The target is the BRCT domain of DNA ligase from Coxiella burnetii: VVKSEIAGKTFVLTGALKSLTREEAEEKIERSGGKATSSVSKNTDYVIVGENPGSKYEKAKALGISLIDEEAFLKLLKS

The starting binder is a nanobody of 126 residues, numbered sequentially along its chain: EVQLVESGGGLVQPGGSLRLSCAASGRTSSIGLMAWYRQAPGKGRELVAGILSSGTTFYADSVKGRFTISRDNAKNTLYLQMNSLRPEDTAVYYCAADLMIYRGGIPVTPTGGDYWGQGTLVTVSS

This is the structural model for those sequences.
Amino acid sequence: VVKSEIAGKTFVLTGALKSLTREEAEEKIERSGGKATSSVSKNTDYVIVGENPGSKYEKAKALGISLIDEEAFLKLLKS
Amino acid sequence: EVQLVESGGGLVQPGGSLRLSCAASGRTSSIGLMAWYRQAPGKGRELVAGILSSGTTFYADSVKGRFTISRDNAKNTLYLQMNSLRPEDTAVYYCAADLMIYRGGIPVTPTGGDYWGQGTLVTVSS
Repeated sequence: VVKSEIAGKTFVLTGALKSLTREEAEEKIERSGGKATSSVSKNTDYVIVGENPGSKYEKAKALGISLIDEEAFLKLLKS
Repeated sequence: EVQLVESGGGLVQPGGSLRLSCAASGRTSSIGLMAWYRQAPGKGRELVAGILSSGTTFYADSVKGRFTISRDNAKNTLYLQMNSLRPEDTAVYYCAADLMIYRGGIPVTPTGGDYWGQGTLVTVSS
């Protein structure tokens, strides 16, 4: 059984992606076994940083949550 | 290791402009995020702007439209162009860098604030 690098992980999207709408990104996460949420918490595994992110970046920094950019996220989807 | 040195601070009138620089040295190819923070007297440190190694930028709401972050990869230098300065922008400005690691073959930037400069003072006053 091949496990997705996304499965079992929680993602928060902040800002605008160039390649995907927010809805498309969230759907792809959930189809791969991950969870997309609207709020950053200590249980968040990754914050996906698009253009012009808002306060979610500051919360991610305060909680020590790892960041990935759009290119890294797209690579993660292909794995 | 990474060393960060800020410069470009000073006294400026309201409405004026300054450009801050942050020279990075050491393991600069491993930097995944560079950012400017500021700390006003008696207040906590707050994010001003950041730039990921991909070029993606982000800004605090209080500075959007007035400040521009940029990076010169050839010089390993981070810049903050500050326009339309206001008295409330008065603070010590810090450069920070977080290192990129690879997790499962993808680049990930943990946000623990790995390296900080010593700060440069910006005073906006008549």

The site combines the target's strand residues Tyr46 and Val49, a loop from Gly64 to Asp69, and helices bearing Tyr57, Lys61, Ala72, Lys75 and Leu76. The binder's CDR2 loop lies against target Val49, Pro53, Tyr57 and Asp69. Its CDR3 loop reaches from target Leu76 to Lys61, pairing backbone to backbone with target Leu67 along the way. Nothing here is measured in a laboratory: structures and outcomes alike are computed by a predictive model. Each variant changes the binder and is compared with the running best, initially the starting design.

The first variant combines Ser54Arg and Arg103Phe, and is disfavored by the calculation. Ser54 in CDR2 hydrogen-bonds to target Asp69, while Arg103 in CDR3 only grazes target Tyr46 and Ser66. Arginine complements aspartate in charge but may be too long for a place that suits serine. The model cannot place this variant reliably, and neither change can be blamed alone.

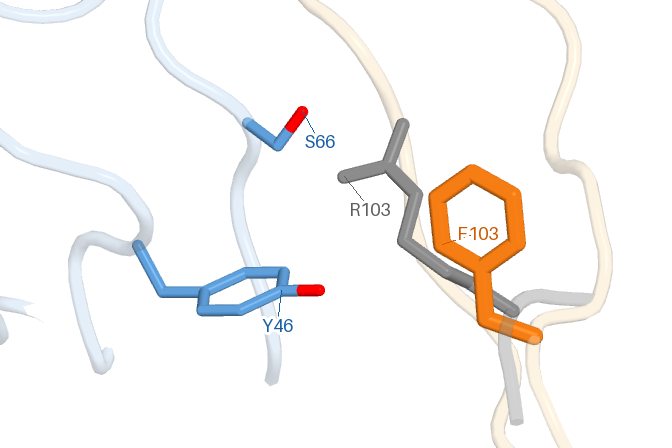
Arg103Phe beside target Tyr46 and Ser66, with the old side chain gray, the new one orange and target residues blue. These views use one predicted model apiece and draw its polar contacts as dashes; only those that persist from model to model count as bonds in the text.

Ser54Phe with Gly113Trp is far inferior by the score. Phenylalanine cannot make serine's hydrogen bond to target Asp69, and tryptophan adds a large ring where Gly113 of CDR3 brushes target Lys61. Either change could be responsible, and the predicted complex is too uncertain to separate them.

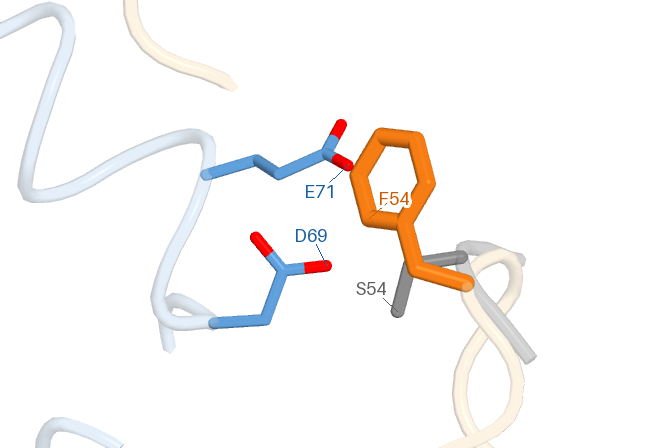
Ser54Phe with target Asp69 and Glu71.

Gly104Pro, in CDR3, is predicted to weaken binding greatly. The glycine makes only glancing contact with target Glu5, and the variant has no dependable placement, so contacts do not explain the loss. Glycine allows backbone angles that proline forbids, and the loop may need that freedom.

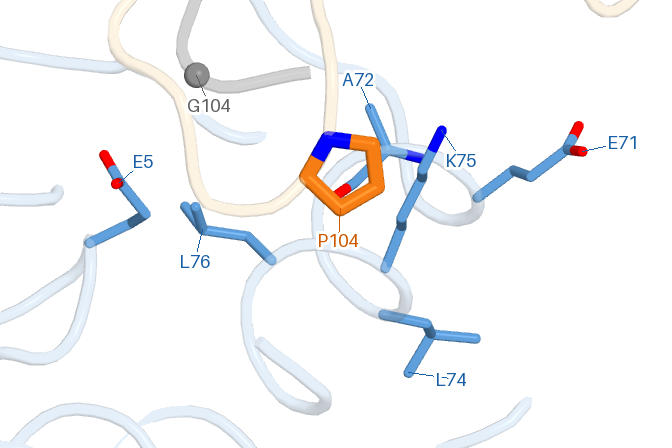
Gly104Pro overlaid on the earlier pose, with target Glu5, Glu71, Ala72 and Lys75.

Ser54Asp together with Phe58Leu is much less likely to bind, by the model, which finds no convincing arrangement. Aspartate would put a negative charge beside target Asp69 in place of a hydrogen-bond donor. Leucine removes the CDR2 ring that rests on target Pro53 and Tyr57. Both are plausible costs.

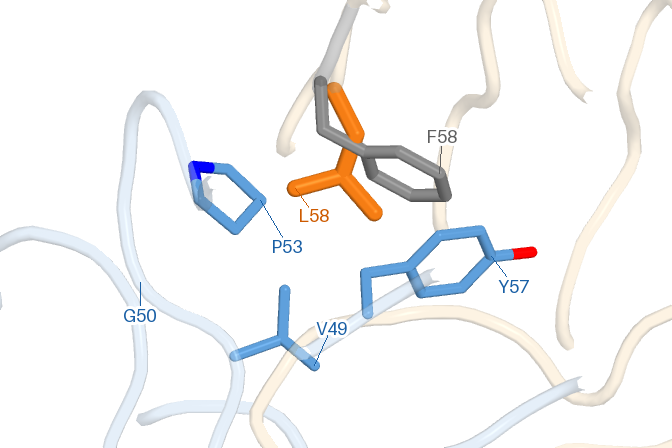
Phe58Leu overlaid on the earlier pose, with target Val49, Gly50, Pro53 and Tyr57.

Phe58Met, made alone, is strongly disfavored by the calculation. The new contacts cannot be read with confidence, but here the loss belongs to one position. Methionine is hydrophobic yet flexible, which suggests that target Pro53 and Tyr57 are better served by a flat, rigid aromatic face.

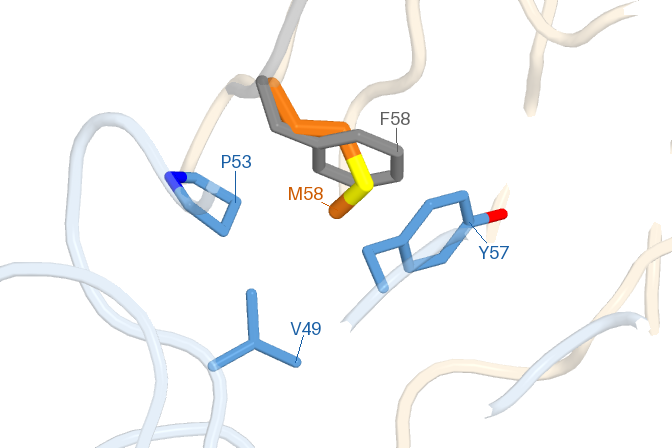
Phe58Met superimposed on the earlier pose, with target Val49, Pro53 and Tyr57.

Leu52Trp, in CDR2, is about level by the score and is not kept. Leucine touches target Val49, whereas tryptophan also reaches Leu67, Ile68 and Asp69. In the binder's framework, Tyr37 gains a hydrogen bond to target Tyr57, and Leu47 trades packing against target Glu58 for a backbone hydrogen bond. There appears to be room for the ring, but broader contact need not improve a design.

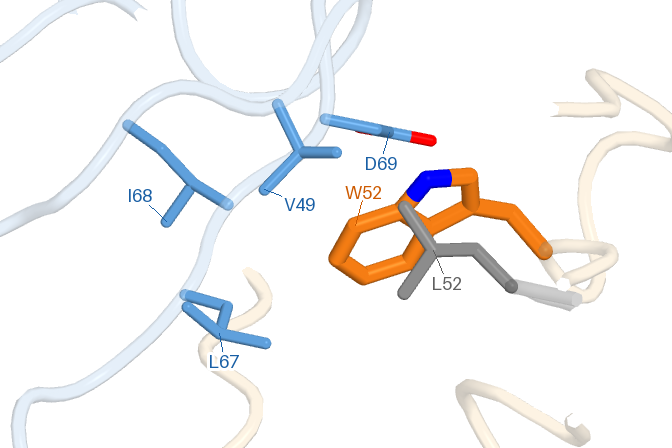
Leu52Trp with target Val49, Leu67, Ile68 and Asp69.

Gly113Lys leaves predicted binding essentially unchanged, so the starting design remains the running best. Glycine scarcely meets target Lys61, and the new lysine finds no lasting partner. Its flexible side chain can probably avoid the target's like charge.

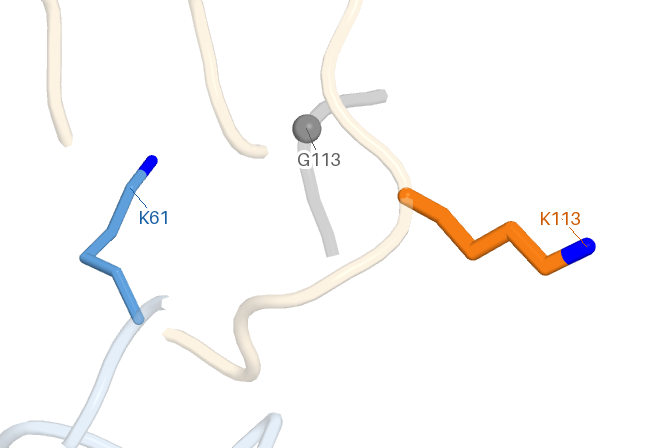
Gly113Lys with target Lys61.

Thr56Ser, in CDR2, is inferior by the score. Threonine lightly touches target Val49, Gly50 and Glu51, and the variant's placement is uncertain. Such slight contacts do not explain the result, although threonine's branching methyl group may help shape the loop.

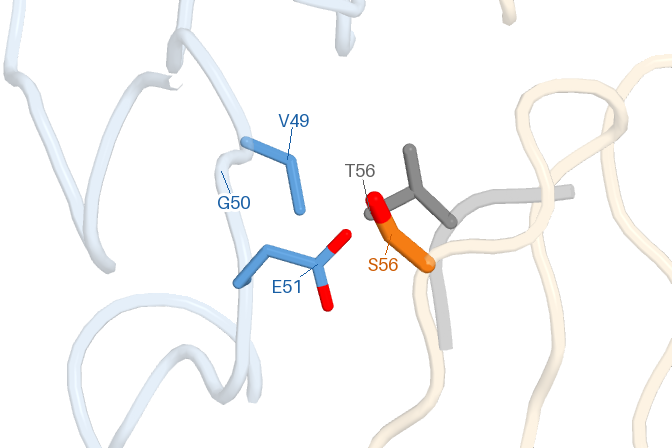
Thr56Ser with target Val49, Gly50 and Glu51.

Pro110Leu, in CDR3, is favored by the calculation and becomes the running best. Both residues merely skim target Ser66, so direct contact offers no explanation. One possibility is that removing proline's constraint lets its binder neighbors, Thr109 and Thr111, settle better against the target loop.

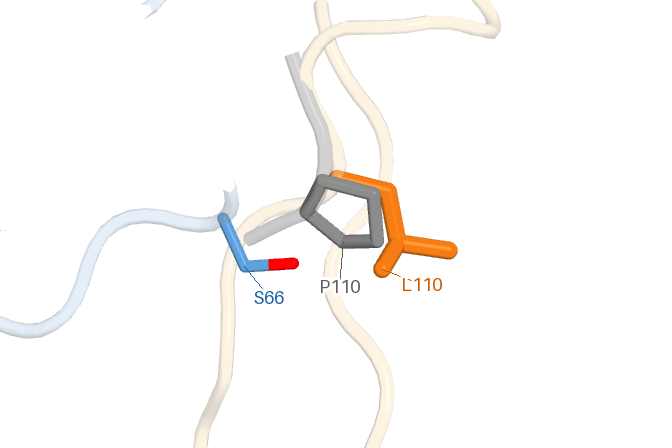
Pro110Leu with target Ser66.

On this new background, Arg103Gly is predicted to weaken binding sharply. Arginine has only marginal contact with target Glu5, Tyr46 and Ser66, and the glycine variant yields no trustworthy complex. The earlier variant containing Phe103 also lost ground, so arginine may support the conformation of CDR3, though that case included a second change.

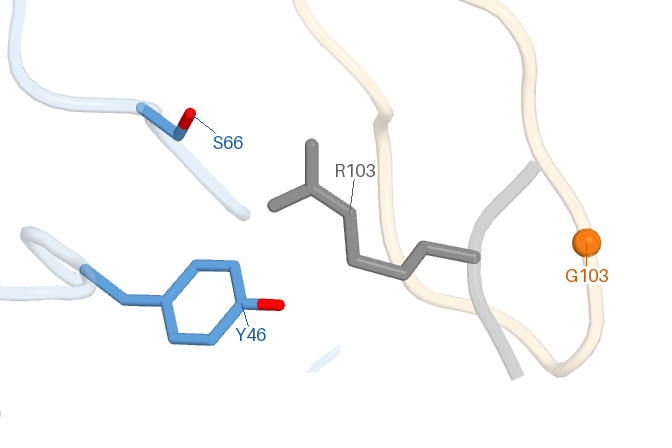
Arg103Gly overlaid on the earlier pose, with target Tyr46 and Ser66.

Asp98Gln with Thr111Tyr, both in CDR3, is far inferior by the score. Asp98 forms a salt bridge with target Lys61. Thr111 fits against target Lys61, Gly64 and Leu67 and hydrogen-bonds to the backbone of Ile65. Glutamine removes the charge, and tyrosine may crowd the space, but their shares of the loss are unknown and the new arrangement is unreliable.

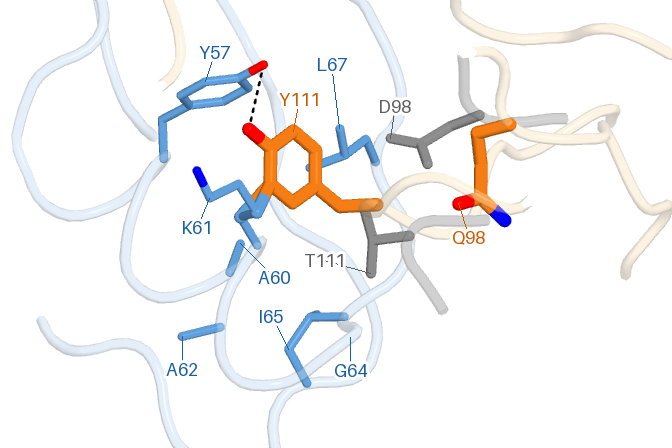
Thr111Tyr and Asp98Gln with target Tyr57, Lys61, Gly64, Ile65 and Leu67.

Thr111Trp alone is less likely to bind, by the model. Tryptophan retains contact with target Lys61 and Leu67 and a hydrogen bond to the Ile65 backbone. Binder Tyr37, Ser54 and Tyr59 gain contacts, but binder Asp98 and Asp114 both lose salt bridges to target Lys61, and binder Leu33 leaves target Tyr57. The large ring seems to fit at the expense of surrounding interactions.

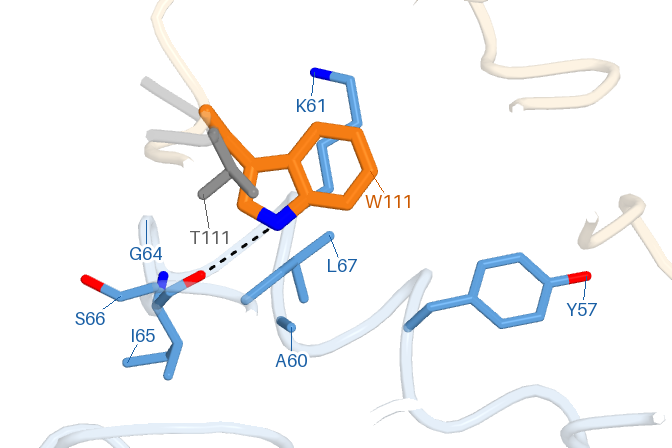
Thr111Trp with target Tyr57, Lys61, Ile65 and Leu67.

Ile106Met, in CDR3, is disfavored by the calculation. Isoleucine lies against Ala72, Lys75 and Leu76 on a target helix. Methionine keeps Leu76 but otherwise shifts to target Tyr46 and Ile68, which binder Val108 already covers. The compact, branched side chain probably suits the helical surface better.

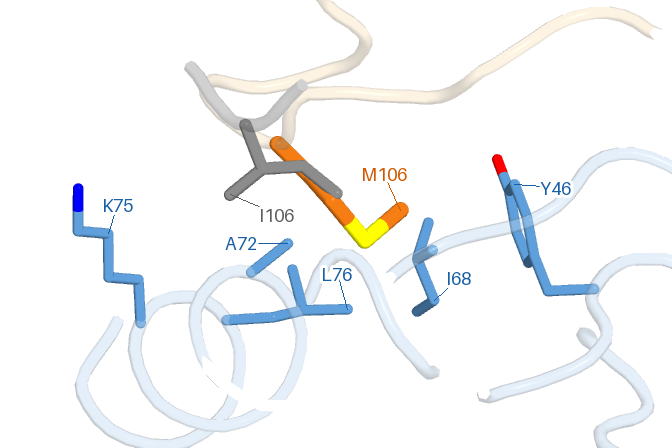
Ile106Met with target Tyr46, Ile68, Ala72, Lys75 and Leu76.

Thr56Gln with Gly113Lys is predicted to strengthen binding greatly, and both changes join Leu110 in the running best. Where threonine only grazes target Gly50 and Glu51, the longer glutamine hydrogen-bonds to the backbone of target Val49 and Glu70. Binder Lys64 also gains a hydrogen bond to target Asn52, while binder Leu52 loses its packing against Val49. Lys113 again has no steady partner and was neutral alone in the starting design, so Gln56 is the likelier source of the gain, although it is not tested separately.

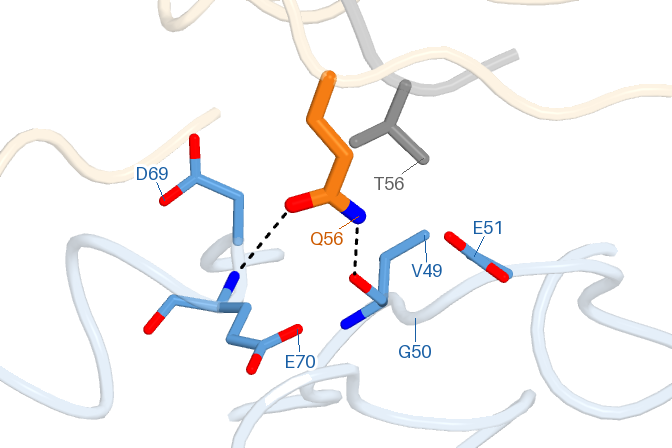
Thr56Gln with target Val49, Gly50, Glu51, Asp69 and Glu70.

Thr111Ile is strongly disfavored by the calculation. In the running best, threonine hydrogen-bonds to the backbone of target Gly64 and Ile65. Isoleucine sits against target Tyr57, Lys61 and Leu67, and binder Tyr37 and Trp116 gain contact with Lys61, but those hydrogen bonds disappear. Added packing apparently cannot replace a hydroxyl that satisfies the target's backbone.

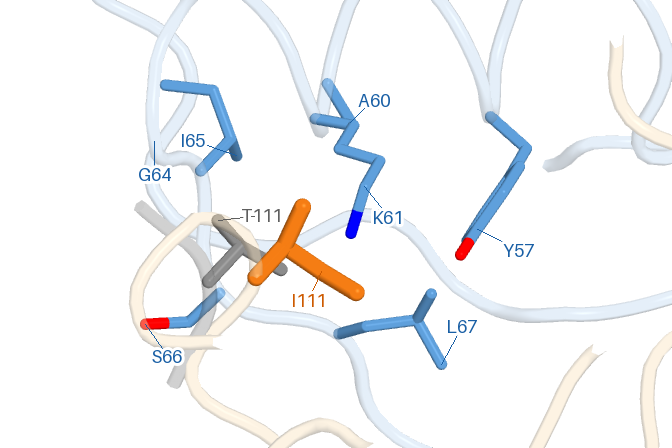
Thr111Ile with target Tyr57, Lys61, Gly64, Ile65 and Leu67.

Thr109Val, in CDR3, is superior by the score and is kept. Both residues lie against target Leu67 and hydrogen-bond to it through the main chain, so this bond needs no hydroxyl. The contacts themselves do not distinguish the two, but a similarly shaped, nonpolar side chain plausibly makes a better neighbor for leucine.

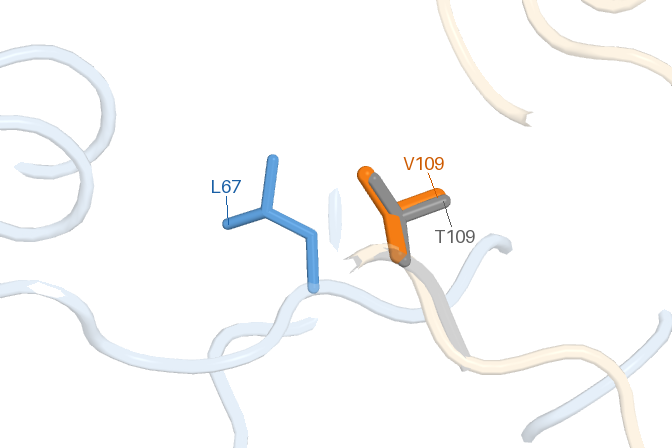
Thr109Val with target Leu67.

The overall best design carries Thr56Gln, Thr109Val, Pro110Leu and Gly113Lys, and is far superior to the start by the score: EVQLVESGGGLVQPGGSLRLSCAASGRTSSIGLMAWYRQAPGKGRELVAGILSSGQTFYADSVKGRFTISRDNAKNTLYLQMNSLRPEDTAVYYCAADLMIYRGGIPVVLTGKDYWGQGTLVTVSS

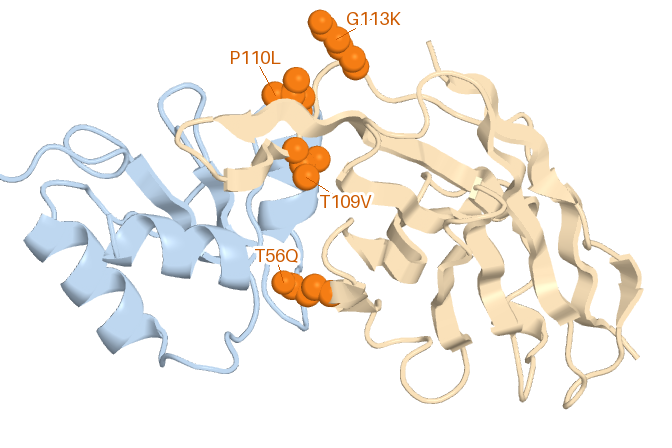
The whole final complex, with the target pale blue, the binder pale orange and the side chains that differ from the start as orange spheres.

The predictions favor a binder that combines hydrogen bonds to this target's backbone with closely fitted packing. In CDR2, they favor a small hydroxyl at position 54 for target Asp69, a long amide at 56 for the backbone of target Val49 and Glu70, and an aromatic ring at 58 for target Val49, Pro53 and Tyr57. Binder Leu33, Tyr37 and Leu47 also gather around that tyrosine.

In CDR3, the preferred design places branched hydrophobic side chains at 106, 108 and 109, against the target's Ala72 to Leu76 helix, Tyr46, Ile68 and Leu67, although 108 is never varied. Position 111 does best with a small hydrogen-bond donor, while the aspartates at 98 and 114 pair with target Lys61. Leucine is preferred to proline at 110, and tryptophan at 52 and lysine at 113 are tolerated.

The predictions argue against bulky or purely nonpolar residues at 111, methionine at 58 or 106, and serine at 56. They also discourage replacing Ser54, though only on the evidence of paired changes. They favor keeping Arg103 and Gly104, which hardly meet the target but may hold the binding loop in shape.